Charged side chains are comfortable in water, and a binder that covers them has to offer something in return. That was the problem posed by this site on a Cna B-type domain-containing protein from Bacillus. Its strands and loops mix aspartates and glutamates with lysines, leaving little greasy surface to grip. The binder was an antibody Fv, altered one change at a time, with each variant compared against the best design so far, called the reference. All structures and binding effects here were computed rather than measured, and may be mistaken.

Target sequence: PVAGYESKVSGTDITNTKVAKLTVEGTKTWNDNQATDRPSSIKVDLLQNGKVVDIKEVTAETNWKYTFEKLQAYDAEGKAYKYGVKEQPVAGYESKVKGYDITNTKVGET

Starting Fv: VH: EVQLQQSGPELVKPGASVKISCKTSGYSFTNSYIYWVKQSLGKSLEWIGGNYAGNGYPTYKQFFKGKATLTVDKSSSTAYMELRSLTSEDSAVYYCARRSLTIRERDDFWGQGTSVTVSS VL: DIVMTQSQKFMSTSVGDRVSVTCKSSQNIRNDVAWYQQKPGQSPKALIYSASQRYSGVPDHFTGSGSGTDFTLTISNVQSADLAEYFCQQTKSASRTFGGGTKLEIK

Numbering runs sequentially along each chain, without a standard antibody scheme. At the start, the heavy chain's CDR-H3 loop lay along the target strand from I55 to E57, making backbone hydrogen bonds. Residues from both chains gathered around target E61, and the light chain reached target S40.

## Heavy-chain T102R

The CDR-H3 threonine only grazed target D54, I55 and K56. With arginine in its place, the variant was predicted to outperform the starting design and became the reference.

R102 lay against D54 and formed a salt bridge with it, probably supplying the reach and charge that threonine lacked. The gain came despite losing the heavy-chain T30 hydrogen bond to target E69 and the heavy-chain R99 salt bridge to target E61.

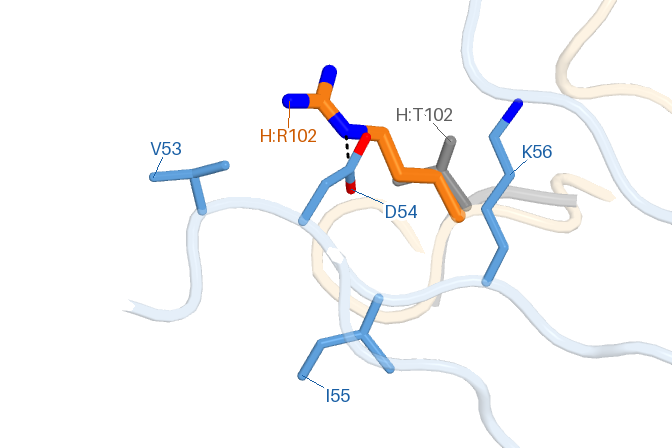
Heavy-chain T102R beside target V53, D54, I55 and K56, with the old side chain gray, the new one orange and the target's residues blue. The close-ups each come from a single predicted structure, whose polar contacts are dashed; the discussion ignores those that don't recur across predictions.

## Heavy-chain L101F

Next door, L101 made a backbone-to-backbone hydrogen bond with target E57. Phenylalanine here probably left the binder holding the target far less tightly.

The variant had no reliable modelled pose. One possibility is that a large, rigid ring could not fit where the two backbones approach so closely.

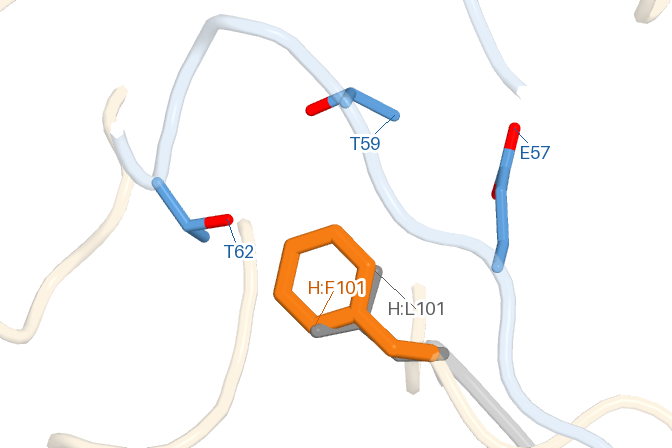
Heavy-chain L101F with target E57, T59 and T62.

## Light-chain D32N

This CDR-L1 aspartate hydrogen-bonded to target S40. Introducing asparagine kept the predicted affinity about the same, so the reference stood.

N32 made the same bond, suggesting that S40 needed a polar partner but no negative charge. Elsewhere, heavy-chain K74 and R99 gained salt bridges to target E69 and E61, while heavy-chain T59 lost contact with E61.

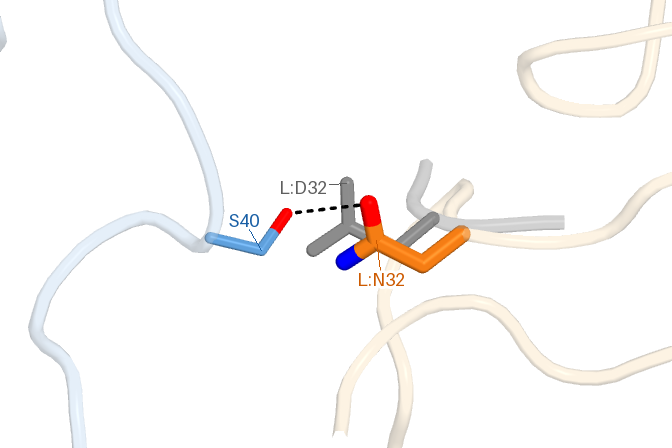
Light-chain D32N beside target S40.

## Heavy-chain Y52D

Y52, in CDR-H2, rested against target T62. With the much smaller aspartate, predicted affinity was roughly maintained, and the change was not kept.

D52 still touched T62. Heavy-chain Y33 gained contact with T62 and a hydrogen bond to the target E61 backbone, and heavy-chain N31 settled against target K56, while heavy-chain Y57 left target N63. These adjustments may have offset the missing ring.

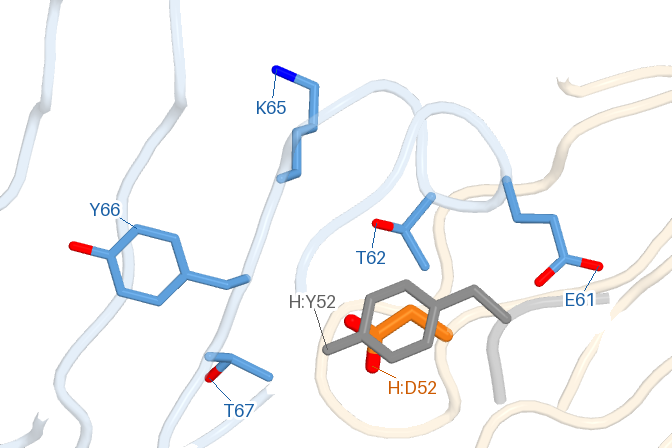
Heavy-chain Y52D among target E61, T62, K65, Y66 and T67.

## Heavy-chain R102K

R102 lay against target D54 and paired with its charge. With lysine, also positive, binding was expected to fall far below the reference.

K102 kept the salt bridge but leaned on target K56 instead of D54. Charge alone was apparently not enough. Arginine's flat guanidinium group can form several hydrogen bonds at once and may suit this spot better than lysine's compact tip.

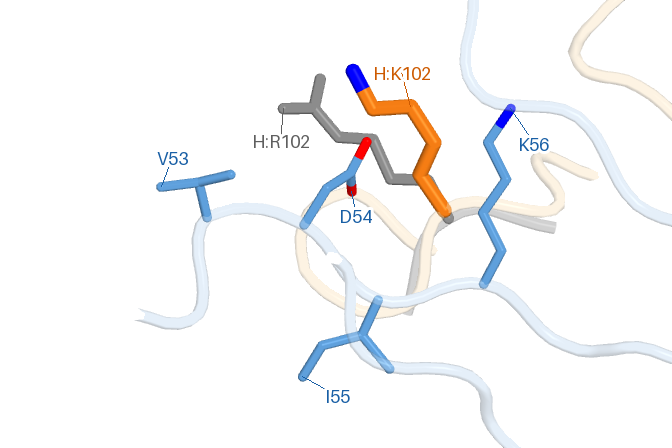
Heavy-chain R102K near target V53, D54, I55 and K56.

## Heavy-chain L101H

Histidine offered a smaller, more polar ring than phenylalanine at the leucine whose backbone bonded to target E57. The predicted effect on binding was strongly unfavorable.

Again, no dependable pose emerged. Both rings had fared badly despite their different polarity, which hinted that shape mattered here.

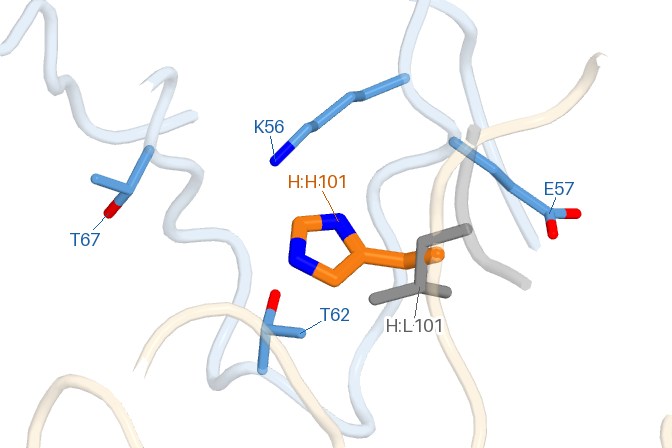
Heavy-chain L101H with target K56, E57, T62 and T67.

## Heavy-chain I103Q

I103 nestled against target K43, I55 and K56, and its backbone hydrogen-bonded to that of I55. The glutamine variant was predicted to underperform the reference by a wide margin.

Its placement was too uncertain to read contacts from. Target I55 and the hydrocarbon stems of the lysines plausibly form a small nonpolar patch, better suited to isoleucine than to an amide.

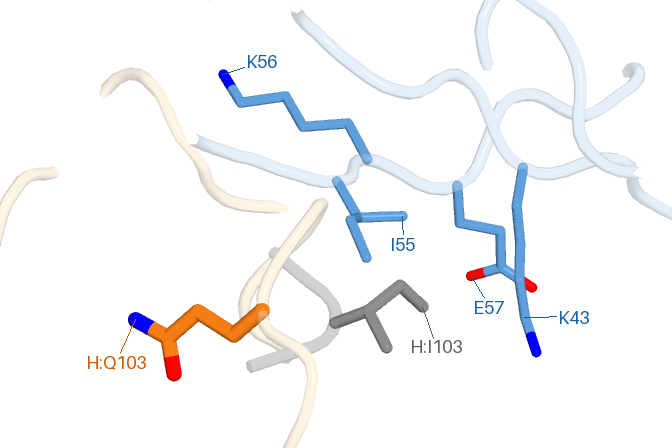
Heavy-chain I103Q laid onto the earlier design's pose, with target K43, I55, K56 and E57.

## Heavy-chain L101N

Asparagine is close to leucine in size and branching, but polar. Placed at this backbone link to target E57, it probably left the Fv binding much more weakly.

N101 kept the backbone bond and touched target K56. Heavy-chain R99 even regained its salt bridge to target E61, which light-chain R96 also pressed against. These contacts do not explain the loss. Taken with the two rings, it suggests that the position needs both leucine's shape and its nonpolar character.

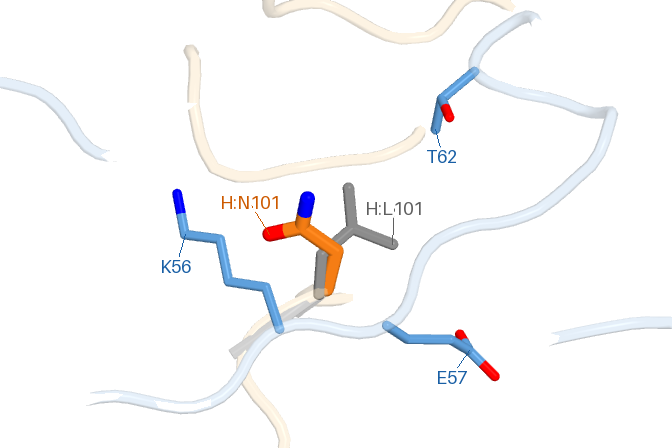
Heavy-chain L101N beside target K56, E57 and T62.

## Light-chain K92Q

K92, in CDR-L3, donated a hydrogen bond to the backbone of target R38. Introducing glutamine lowered the predicted affinity.

Q92 had no lasting contact with the target. Glutamine can donate hydrogen bonds too, but being shorter and uncharged, it may have been less able to hold this loop.

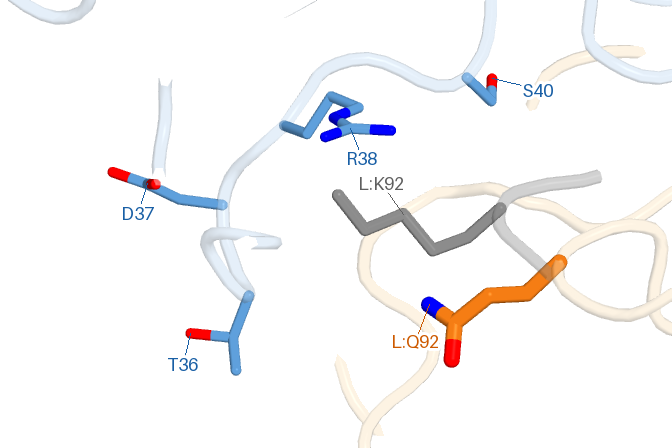
Light-chain K92Q facing target T36, D37, R38 and S40.

## Light-chain K92R

The same lysine, with its bond to the target R38 backbone, was next changed to arginine. Predicted affinity improved, and this variant, carrying heavy-chain T102R as well, became the reference.

R92 hydrogen-bonded to the backbones of both T36 and R38, and heavy-chain T30 recovered its bond to target E69. A long side chain with several donors probably spanned the loop's carbonyl oxygens better than lysine or glutamine could.

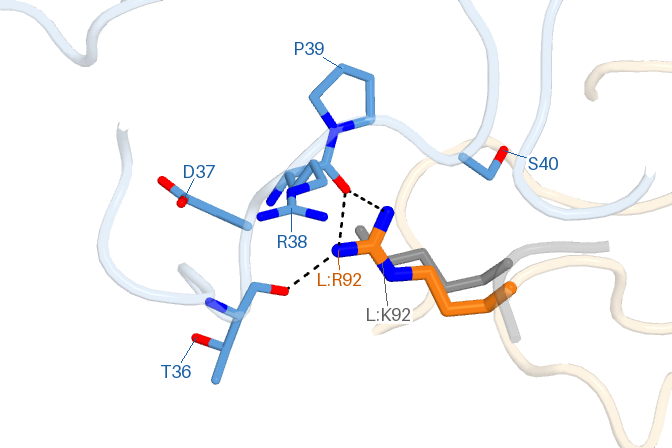
Light-chain K92R facing the target loop of T36, D37, R38, P39 and S40.

## Heavy-chain R106G

R106, in CDR-H3, formed a salt bridge with target E57. With glycine there, binding was expected to drop sharply relative to the reference.

G106 made no persistent contact. Losing the charge pair was the likeliest cause, although glycine may also have loosened the loop.

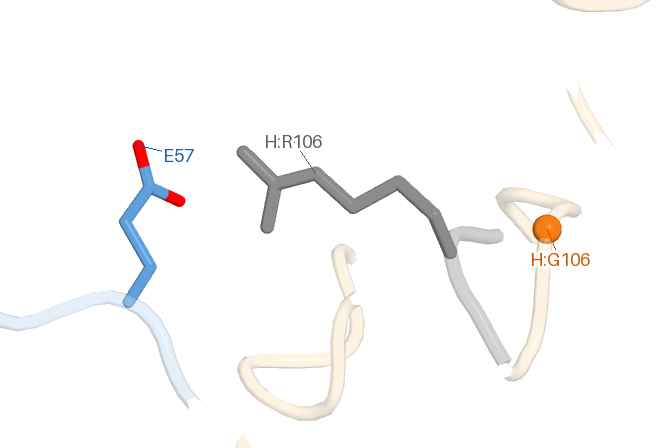
Heavy-chain R106G with target E57.

## Heavy-chain G54A

This CDR-H2 glycine had no regular contact with the target. Adding a methyl group was predicted to favor binding, and the variant became the reference, keeping both earlier arginines.

A54 itself only brushed target T67, but its neighbors gained more. Heavy-chain Y52 now leaned on target K65 and hydrogen-bonded to the T67 backbone, while heavy-chain Y57 reached target E61. Alanine is less flexible than glycine and may have steadied the loop in a shape that presented both tyrosines well.

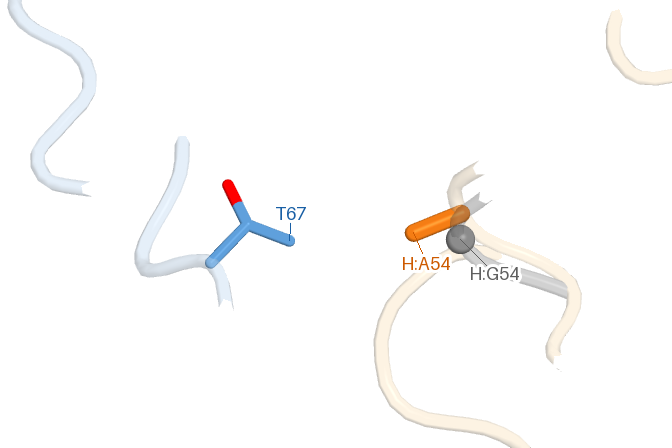
Heavy-chain G54A beside target T67.

## Heavy-chain R102Y

In this reference, R102 paired with target D54 and rested on target K56. The tyrosine variant was predicted to underperform it.

Y102 lay against target D54, K56 and F68, and heavy-chain I103 gained contact with target E57. However, the salt bridge was gone, as was the heavy-chain Y52 bond to the target T67 backbone. Tyrosine offered a flat face without charge, and lysine had offered charge without a flat face. Arginine may have done best by having both.

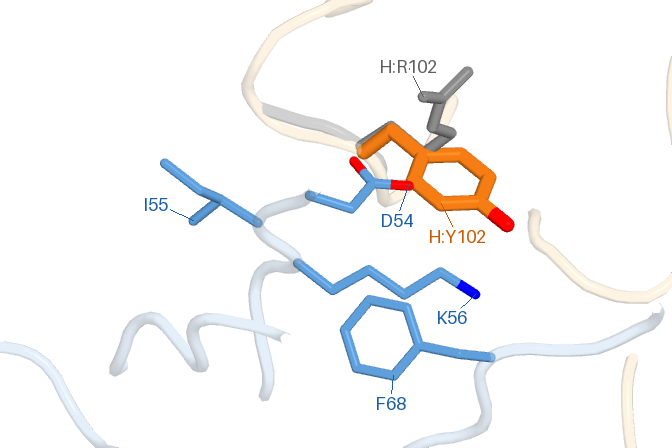
Heavy-chain R102Y among target D54, I55, K56 and F68.

## Heavy-chain N55D

N55, in CDR-H2, made only glancing contact with target K65. Aspartate probably left the Fv binding about as tightly, and the reference stayed.

D55 was just as marginal and formed no salt bridge. Opposite charges likely gain little when they meet loosely in water.

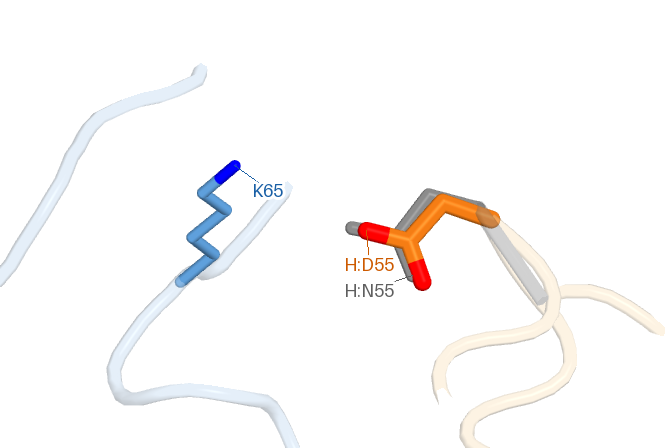
Heavy-chain N55D near target K65.

## Heavy-chain D107S

D107, in CDR-H3, had no sustained contact with the target. Introducing serine left the predicted affinity essentially unchanged, and it was not carried forward.

S107 also stayed clear, although light-chain R96 gained some contact with target E61. The position seemed to lie outside the working interface.

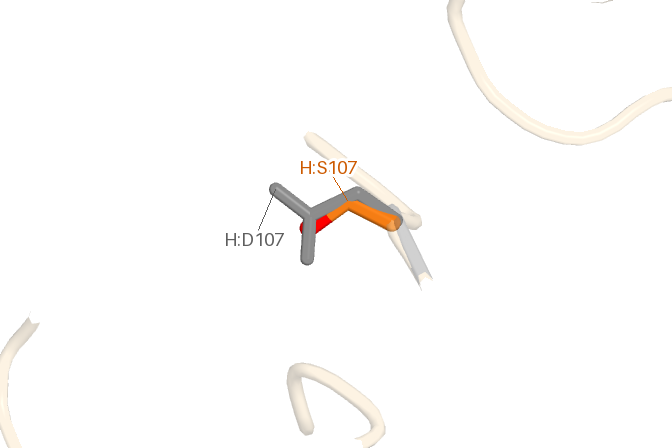
Heavy-chain D107S, with no target residue close enough to be drawn.

## Heavy-chain Y57I

The CDR-H2 tyrosine at position 57 covered target E61 and N63. With isoleucine, predicted affinity worsened.

I57 touched target K65 instead, while heavy-chain Y52 shifted from K65 to target Y66. Heavy-chain R99 gained a salt bridge to E61 and heavy-chain I103 touched target E57, but these did not make up the difference. A broad ring probably covered the target loop better than a short, branched side chain.

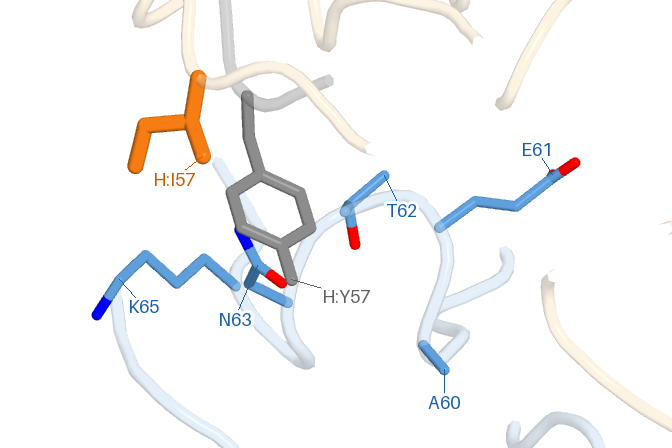
Heavy-chain Y57I with target A60, E61, T62, N63 and K65.

## Heavy-chain Y52K

By now, Y52 rested against target T62 and K65 and bonded to the target T67 backbone. With lysine, binding was expected to decrease steeply from the reference.

K52 still touched T62 and hydrogen-bonded to T67, but lost K65, and heavy-chain Y57 left target E61. Heavy-chain Y33, A54 and T59 gained contacts with target T62, T67 and the E61 backbone, respectively. Since aspartate had been tolerated, a positive charge near K65 may have been the trouble. That comparison is imperfect, because aspartate was tried before Y52 acquired its extra contacts.

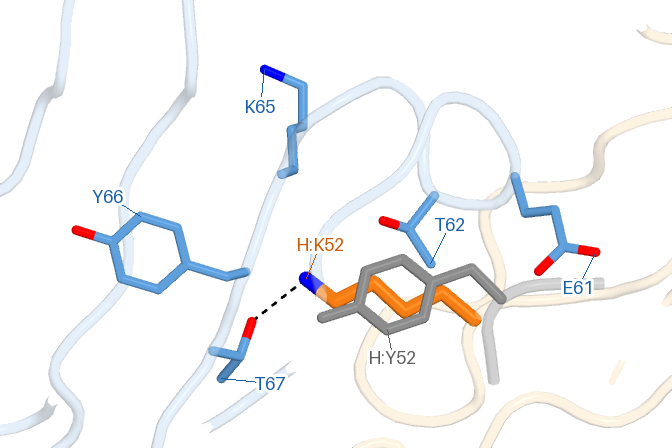
Heavy-chain Y52K among target E61, T62, K65, Y66 and T67.

## What this target wants

The best design combined heavy-chain G54A and T102R with light-chain K92R. It was predicted to bind far better than the starting Fv, with a confidently modelled interface.

Final sequence: VH: EVQLQQSGPELVKPGASVKISCKTSGYSFTNSYIYWVKQSLGKSLEWIGGNYAANGYPTYKQFFKGKATLTVDKSSSTAYMELRSLTSEDSAVYYCARRSLRIRERDDFWGQGTSVTVSS VL: DIVMTQSQKFMSTSVGDRVSVTCKSSQNIRNDVAWYQQKPGQSPKALIYSASQRYSGVPDHFTGSGSGTDFTLTISNVQSADLAEYFCQQTRSASRTFGGGTKLEIK

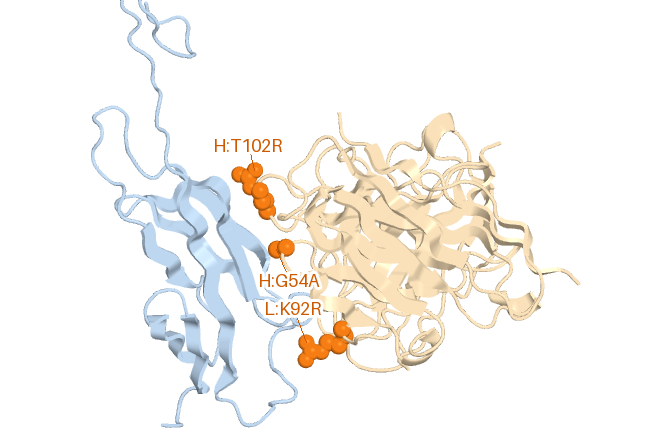
The final complex, with the target pale blue, the binder pale orange and the side chains that differ from the start shown as orange spheres.

The predictions favor a CDR-H3 that pairs its backbone with target I55 and E57, using aliphatic side chains at heavy-chain L101 and I103. Around that core, they favor arginines: heavy-chain R102 for target D54, heavy-chain R106 for target E57, and light-chain R92 for the backbone of target T36 and R38. Light-chain R96 also paired with target E61, though it was never varied.

In CDR-H2, the predictions favor alanine over glycine at heavy-chain 54 and tyrosine over isoleucine at 57, with Y52 lying against target T62 and K65. There appeared to be more freedom at heavy-chain 55 and 107, and at light-chain 32, where either aspartate or asparagine served target S40.

The predictions argue against rings or an amide at heavy-chain 101, glutamine at heavy-chain 103 or light-chain 92, lysine at heavy-chain 52, and giving up either CDR-H3 arginine at 102 or 106. Even on this heavily charged surface, they favor side chains that fit in shape as well as charge.